# An antibody Fv against a cupin domain-containing protein

The binder covers a stretch of strands, neighbouring loops and one side of a helix on a cupin domain-containing protein from Betaproteobacteria. Every structure and outcome here is computed, and none comes from measurement.

Target sequence: MVEPHAPIPATFEDFERQALAKGYEQALVRTWAPQQIVQQHRHDFHASALVVAGEMWLTQSGTTRHLVPGDTFELDRSEPHEERYGPDGATYWVARRTSAA

Starting Fv: VH: QVQLQQSGPRLVRPSQTLSLTCAISGDSKSFDSYDLNWIRQSPSRGLEWLGYTLPDVGGLNDYAVSVKSRITVNPDTSRNQFTLQLNSVTPEDTALYYCARVDKYGVLKYWGQGTLVTVSS VL: QSALTQPASVSGSPGQSITISCTGTSSDIGVYNFFSWYQQHPDKAPKVLLYYGNLRFSGVSSRFSGSKSGNTASLTISGLQAEDQADYHCSSYAGAPLFVFGGGTKLTVL

The predicted pose of the binder on its target:
């Protein structure tokens, strides 16, 4: 979830700095291939992401969102989700944590 | 200091399967989080990305169109290793093969030492 | 599948500046900065110099700089030194096959 009034980071370094300051444990750049489908899965971390290139479709809780550069998404620990990536793929910056904080 | 160490045969006969292994050390927490890649290099084609695996999303894979029908890349998280299998090789598969891992920026920063594989009878 | 085009060779004298070009598509280079440059000495694996178009990895000399104009990226090496003699590869990671490489450029230092 994007925090209200938080600045949108212009670089990955600013994204990483902001994420670590909020208690996230790591930040990564994730690039996904054209037309990639990631079938329903879950992971053992909370994720908060900002799309920076391309486009994707994220399905969570039965609802599919179309995400483009500037859009954000959050996934709780063990939340089921699936993803589809556009004709040019997509890139997002993602922060991860396993802690409850 | 992430280090990648390759192993596997240097000579493979046509029609057989080329199998290489890449072992990753020096990073106690991160094997599952980063794309694990195979790249090859030949004088005629230069550097050619072959495919990847990403273990932490269920072992997601994708492969270059040129080899997609013949290639498998598999992680082995219990050994911090991943493998390349390329089936039905021909002399055109003769190349220097590299494994590589991306860094947090998604860039191929960590490379194995390379394995020159010759495919000939 | 898109390909990145580089000159096969370039040459320069010690102390001079040289530029290596890399032309791709709008999605490889023009619209996004998800491209990188590698240096490769003989019998060695490629070493990444620049990412995100022009950002240097730690330990990379400021003599290496990156830029782009339209769909053409450029690597500039200033103050050319003998050890800069190597192959140079550009690469895109912008969402076409996960990594696309140029054909490489052999730099000779005369």
């Amino acid at each position: 979830m994007v925090e209200p009034h938080a600045p949108i980071p212009a670089t990955f370094e600013d994204f990483e700095r902001q994420a670590l300051a909020k208690g996230y444990e790591q930040a990564l750049v994730r690039t996904w291939a054209p037309q990639q489908i990631v079938q329903q899965h879950r992971h053992d971390f909370h994720a908060s992401a900002l799309v920076v290139a391309g486009e994707m479709w994220l399905t969570q809780s039965g609802t599919t969102r179309h995400l483009v550069p500037g859009d954000t998404f959050e996934l709780d620990r063990s939340e089921p989700h699936e993803e589809r990536y556009g004709p040019d793929g997509a890139t997002y910056w993602v922060a991860r944590r396993t802690s409850a904080a | 200091q992430v280090q990648l160490q390759q192993s596997g045969p240097r000579l493979v006969r046509p029609s057989q399967t080329l199998s290489l292994t890449c072992a990753i050390s020096g990073d106690s927490k991160s094997f599952d989080s980063y794309d694990l890649n195979w790249i090859r290099q030949s004088p005629s084609r230069g550097l050619e990305w072959l495919g990847y695996t990403l273990p932490d999303v269920g072992g997601l894979n994708d492969y270059a169109v040129s080899v997609k029908s013949r290639i498998t890349v598999n992680p082995d998280t219990s050994r911090n290793q991943f493998t390349l299998q390329l089936n039905s090789v021909t002399p055109e598969d003769t190349a220097l093969y590299y494994c590589a891992r991306v860094d947090k920026y998604g860039v191929l920063k960590y490379w194995g030492q390379g394995t020159l594989v010759t495919v000939s009878s | 599948q898109s390909a990145l085009t580089q000159p096969a060779s370039v040459s320069g004298s010690p102390g001079q500046s040289i530029t290596i070009s890399c032309t791709g598509t709008s999605s490889d280079i023009g619209v996004y900065n998800f491209f990188s440059w590698y240096q490769q000495h003989p019998d060695k694996a490629p070493k990444v110099l620049l990412y995100y178009g022009n950002l240097r990895f730690s330990g990379v000399s400021s003599r290496f700089s990156g830029s782009k104009s339209g769909n053409t990226a450029s690597l500039t090496i200033s103050g050319l030194q003998a050890e800069d003699q190597a192959d140079y590869h550009c690469s895109s990671y912008a969402g076409a096959p996960l990594f696309v490489f140029g054909g490489g450029t052999k730099l000779t230092v005369l």

Binder residues are marked heavy or light, and all others belong to the target. Numbering is sequential along each chain, not by an antibody scheme. Each candidate is compared with the parent sequence, the best design so far.

## 1. Is heavy N61Q predicted to be better, worse or tied?

Tied, so the parent sequence stays. This CDR-H2 swap lengthens an amide side chain by one carbon, and neither version holds a lasting contact with the target.

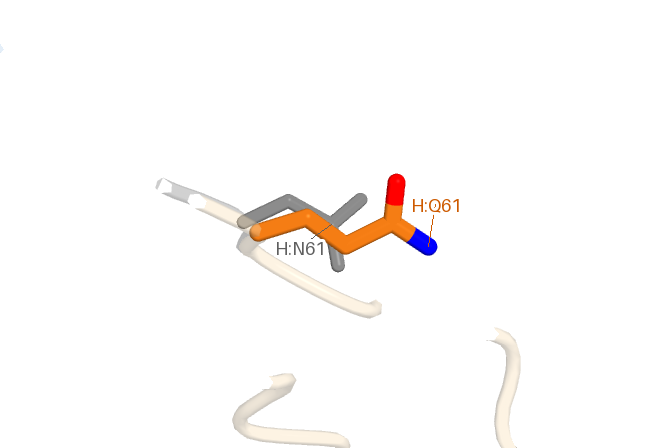
Heavy N61Q is shown with the old side chain gray and the new one orange, while target residues, blue elsewhere, are too distant to draw. The close-ups each come from a single predicted structure, whose polar contacts are dashed; the text goes by what most predictions agree on, which may be fewer bonds.

## 2. Heavy Y34F + light G95Y + light L98W: predicted gain, loss or wash?

A loss. In the parent sequence, heavy Y34 rests against L28, while light G95 skims T31 through P34 and D88. The candidate cannot be placed reliably on the target. Two new rings may crowd CDR-L3, but no single swap can be blamed.

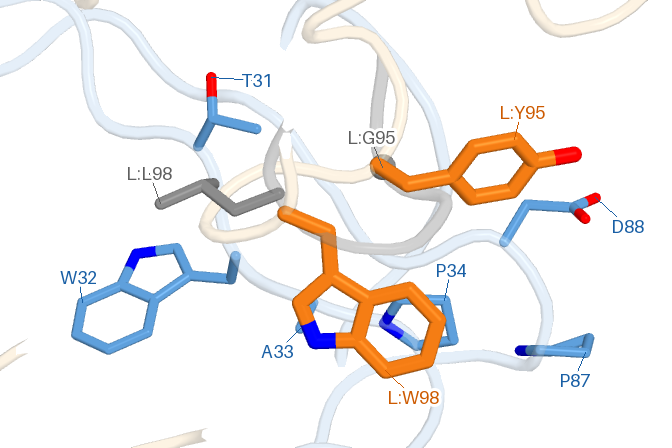
Light G95Y + light L98W are laid onto the earlier pose beside target T31 through P34, P87 and D88.

## 3. Is heavy D56N + heavy L60N + heavy K104R likely to reinforce the interaction?

No, it is predicted to undermine it severely. Heavy D56 loses the charge that pairs with R96, and heavy L60, which lies against W32 and V38, turns polar. Arginine keeps heavy K104's charge for E16 but may fit poorly beside F12 and L28. With no dependable pose, any of these could be responsible.

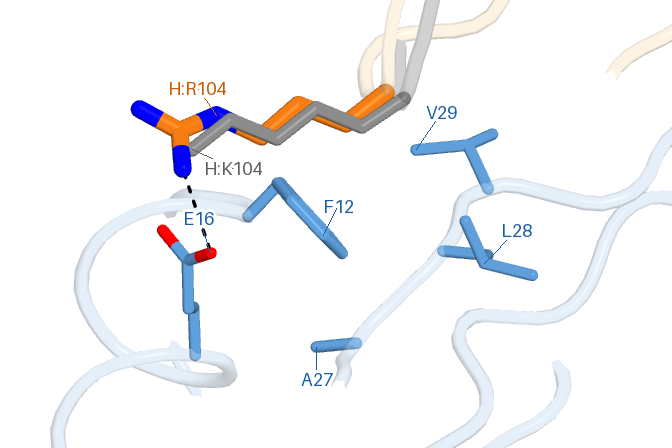
Heavy K104R appears with target F12, E16, A27, L28 and V29.

## 4. True or false: light L55K weakens predicted binding?

False, predicted binding strengthens, and the swap joins the parent sequence. Neither residue at this CDR-L2 position touches the target consistently, so the contacts do not explain the gain.

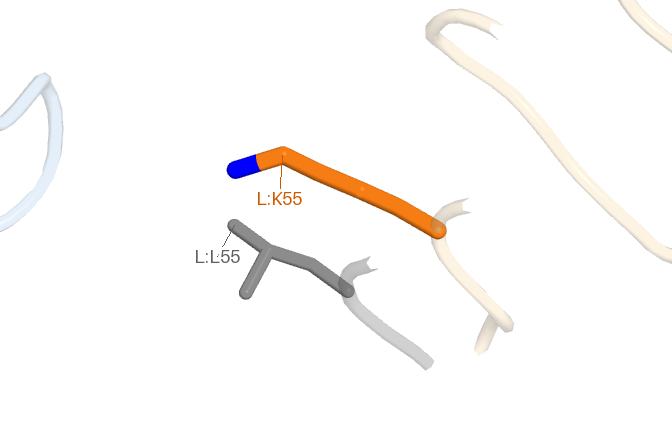
Light L55K is shown with no target residue near enough to draw.

## 5. Does heavy G59V + light Y32M + light F57A rate as better, worse or a tie?

Better in the prediction, and all three carry forward. In CDR-L1, light Y32 sits against A53 and hydrogen-bonds to the G54 backbone, whereas methionine only grazes A53 and T91. The other two positions make no stable contact before or after, leaving the improvement unexplained.

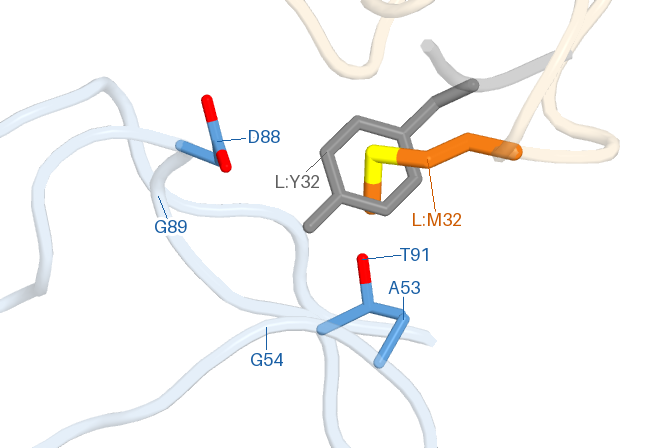
Light Y32M appears with target A53, G54, D88, G89 and T91.

## 6. A quick check on heavy Y105H: gain, loss or wash?

A predicted loss. Heavy Y105 in CDR-H3 leans on the helix at F12 and E13 and hydrogen-bonds to E13. Histidine keeps only the F12 contact, probably because it lacks the reach of tyrosine's hydroxyl.

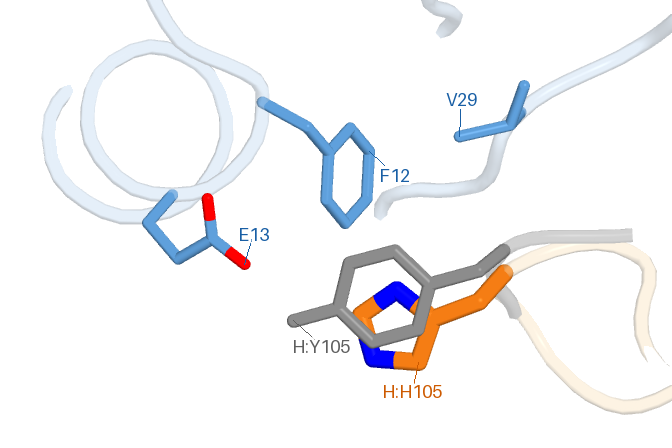
Heavy Y105H is shown beside target F12, E13 and V29.

## 7. Should heavy Y105I + light Y93N reinforce the interaction?

No, it is expected to undermine it. Isoleucine meets F12 and V29, but its nonpolar side chain cannot hydrogen-bond to E13. Light position 93 just brushes T31 either way. Losing E13 is a plausible cause, as with histidine, although the light swap may contribute.

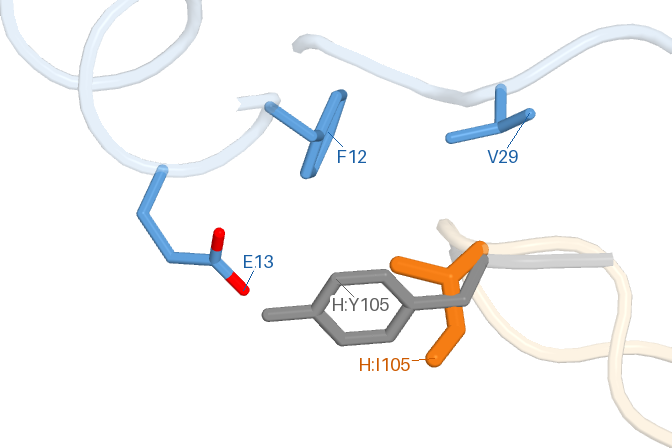
Heavy Y105I is shown beside target F12, E13 and V29.

## 8. Is it true that light A94L + light A96I makes a weaker binder?

No, it makes a stronger one in the prediction, and both CDR-L3 swaps are kept. Where light A96 has no lasting contact, isoleucine rests on W32 and forms backbone-to-backbone hydrogen bonds with T31 and A33. Light position 94 shifts from grazing T31 to grazing W32, A33 and P34.

The larger side chains may settle the loop along the target strand, though their effects are not separated. The gain comes despite heavy Y34 leaving L28 and heavy D35 losing its salt bridge with R30.

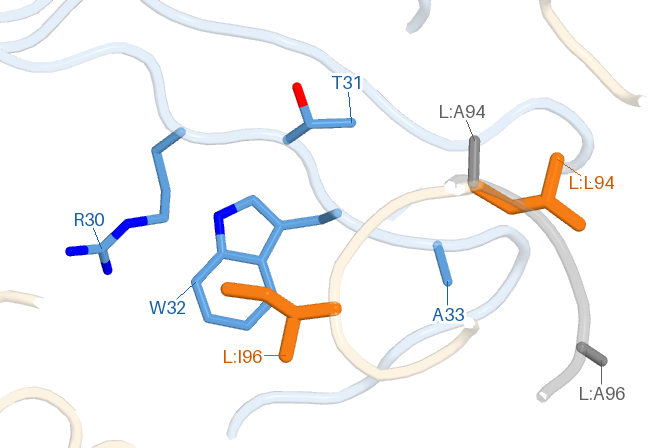
Light A94L + light A96I appear beside target R30 through A33, with the old binder laid onto the new pose.

## 9. Which tag fits heavy V57G: better, worse or tie?

A predicted tie, and valine stays. Heavy V57 in CDR-H2 nestles against W32, V38 and H41, while glycine only skims R42 and H43. That packing apparently adds little overall.

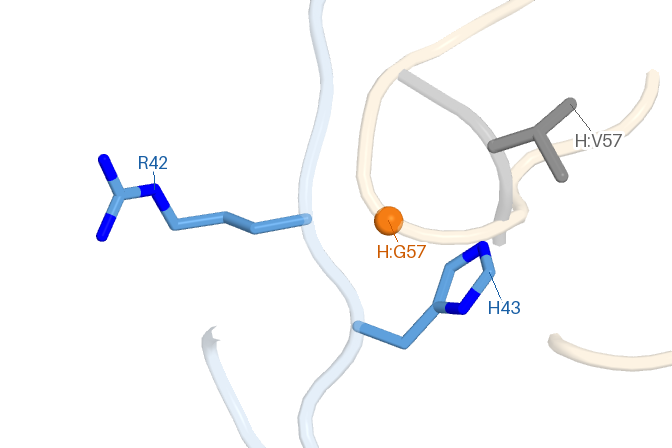
Heavy V57G appears near target R42 and H43, with the old binder laid onto the new pose.

## 10. Is light K55L + light L94A + light I96A a gain, a loss or a wash?

A computed loss. Restoring these starting residues removes light I96's backbone bonds to T31 and A33 and its W32 contact, along with light L94's glancing contacts. Heavy Y34 returns to L28, which apparently does not compensate.

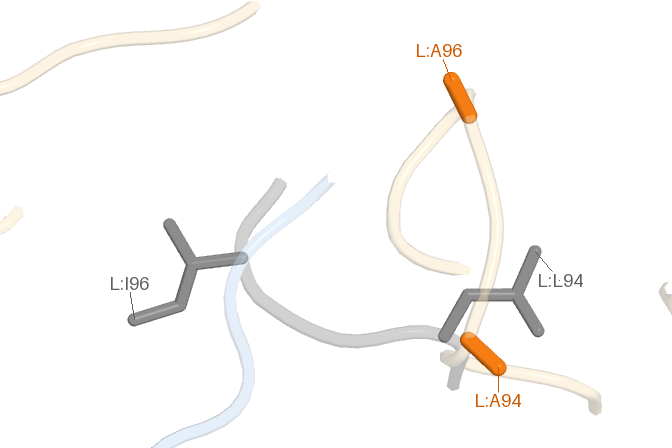
Light L94A + light I96A are shown with the old binder laid onto the new pose and no target residue within drawing range.

## 11. Is heavy K104W likely to strengthen the interaction?

No, predicted binding is far weaker. Heavy K104 in CDR-H3 lies against F12, E16 and L28, forms a salt bridge with E16 and pairs its backbone with that of V29. Tryptophan yields no trustworthy pose. The site seems to suit a slender chain with a positive tip better than a broad, neutral ring.

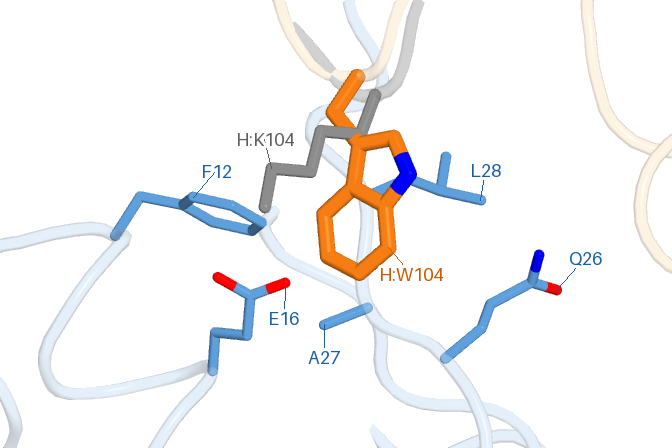
Heavy K104W is laid onto the earlier pose among target F12, E16, Q26, A27 and L28.

## 12. True or false: light M32F + light L94A + light I96A lowers predicted affinity?

True, and by a large margin. Light F32 gains a contact with D88. Light A96 sits against T31 and keeps the backbone bond to A33, but loses the T31 bond and the W32 packing. At R30, heavy D35 regains its salt bridge while heavy S33 and heavy D56 lose their bonds, suggesting that the swaps together shift the wider interface.

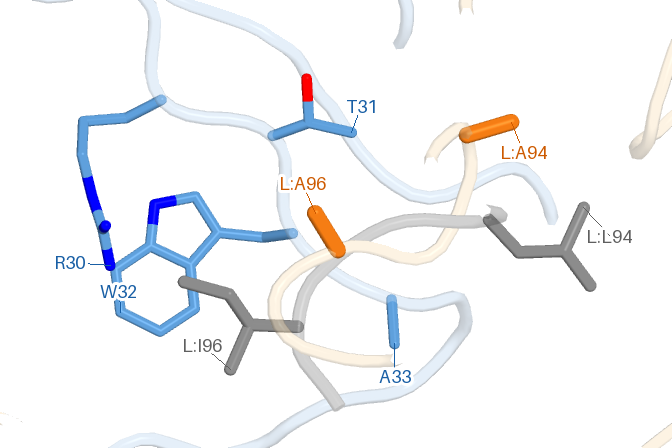
Light L94A + light I96A appear with target R30 through A33.

## 13. Does light K55L + light L94A come out better, worse or tied?

Worse, as modelled. Light position 94 loses its faint touch on W32 through P34, light position 55 still has no stable partner, and heavy Y34 regains L28. Keeping light I96 does not prevent the drop, which could come from undoing light L55K alone.

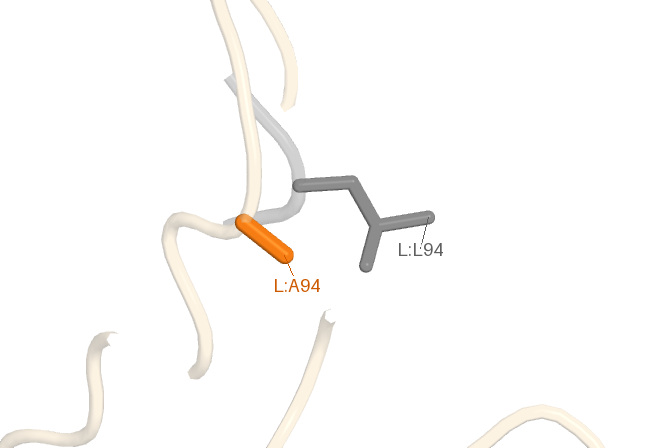
Light L94A is shown with no target residue close enough to include.

## 14. Heavy L60S + light I96V: gain, loss or wash?

A predicted wash, so neither is kept. Serine gives up heavy L60's contact with W32. Valine, branched near the backbone like isoleucine, preserves light I96's W32 packing and both backbone bonds, which may be why little changes.

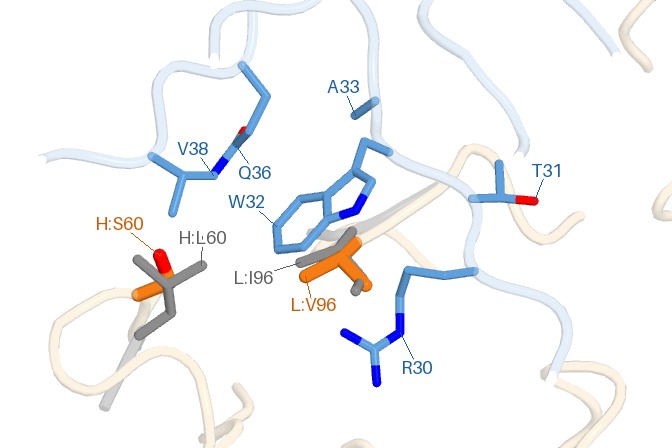
Heavy L60S + light I96V appear with target R30 through A33, Q36 and V38.

## 15. Would heavy S30Y + heavy L54S reinforce the interaction?

No, predicted binding stays about level, and the parent sequence stands. In CDR-H1, tyrosine trades heavy S30's hydrogen bond to Q26 for packing against E25 and Q26. Heavy position 54 still grazes R30 but leaves W32.

Elsewhere, heavy Y34 replaces heavy K104 on L28, and heavy S33 loses its R30 bond. Salt bridges form from heavy D35 to R30 and from light K55 to E13. These exchanges may roughly cancel.

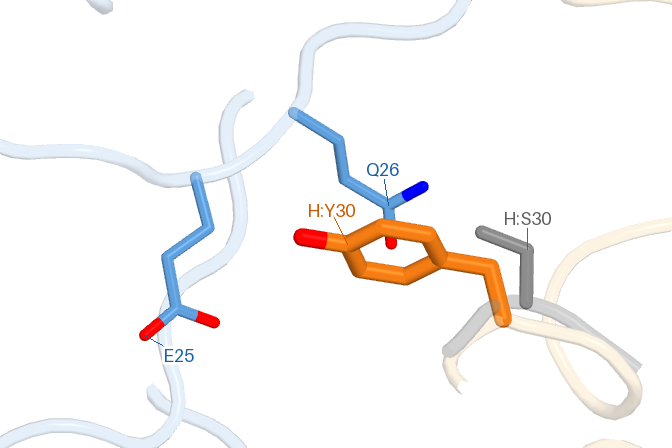
Heavy S30Y is shown beside target E25 and Q26.

## 16. Is it true that light P97A weakens the binder?

Yes, its predicted binding falls. Light P97 brushes A33 and Q36, and alanine holds neither. Proline restricts the backbone, so it may help position neighbouring light I96 against the strand.

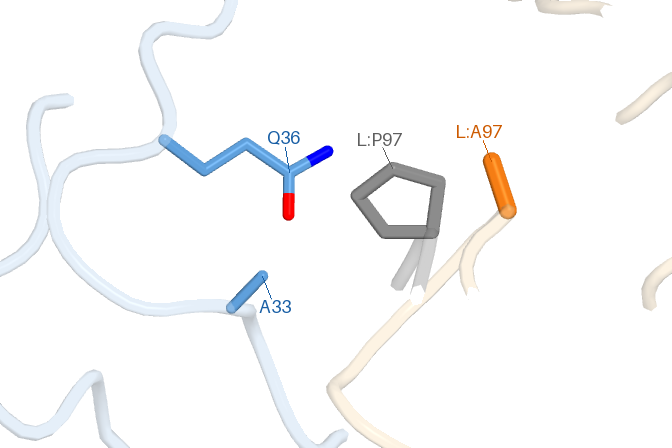
Light P97A is shown beside target A33 and Q36.

## 17. Is light L94I + light G95Y + light I96M better, worse or a tie?

Worse by prediction. Tyrosine settles against P34 and D88, where glycine only skimmed T31 through A33. However, light positions 94 and 96 both disengage, and the two backbone bonds disappear. The ring may displace the loop, or unbranched methionine may support it less well.

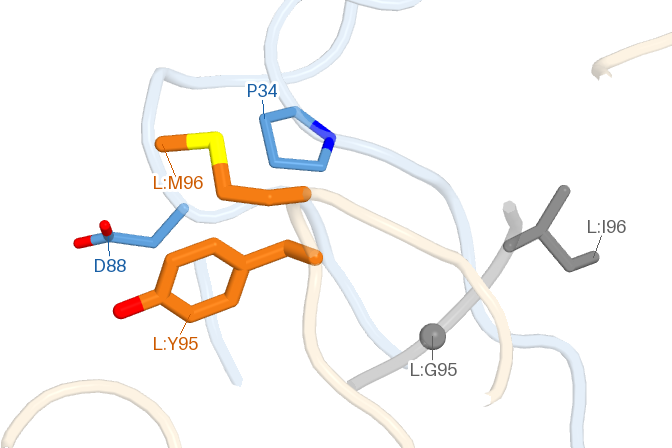
Light G95Y + light I96M appear near target P34 and D88, with the old binder laid onto the new pose.

## Which design comes out best?

Candidate 8 does, with predicted binding far better than the start. It carries heavy G59V + light Y32M + light L55K + light F57A + light A94L + light A96I.

Final Fv: VH: QVQLQQSGPRLVRPSQTLSLTCAISGDSKSFDSYDLNWIRQSPSRGLEWLGYTLPDVGVLNDYAVSVKSRITVNPDTSRNQFTLQLNSVTPEDTALYYCARVDKYGVLKYWGQGTLVTVSS VL: QSALTQPASVSGSPGQSITISCTGTSSDIGVMNFFSWYQQHPDKAPKVLLYYGNKRASGVSSRFSGSKSGNTASLTISGLQAEDQADYHCSSYLGIPLFVFGGGTKLTVL

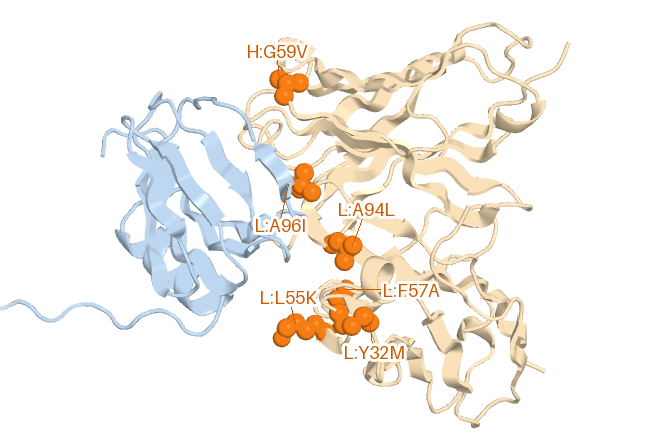
The whole final complex shows the target in pale blue, the binder in pale orange and side chains that differ from the start as orange spheres.

## What does this target want from a binder?

At the helix, the predictions favor lysine at heavy 104 to pair with E16, and tyrosine at heavy 105 to cover F12 and reach E13. Along T31 through A33, they favor backbone pairing with CDR-L3, with isoleucine or probably valine at light 96 and proline at light 97. Lysine at light 55 also helps, without a clear contact to explain it, while light L94 is supported only in combination.

Heavy S33 and heavy D56 give R30 and R96 polar and acidic partners in the final model, though neither is tested alone. Hydrophobic side chains at heavy 54, 57 and 60 appear more dispensable.

The predictions disfavor tryptophan at heavy 104, swaps at heavy 105 that lose E13, and changes that loosen CDR-L3 from the strand. Tyrosine at light 95 also warrants caution, since both candidates carrying it fare worse, though always alongside other swaps.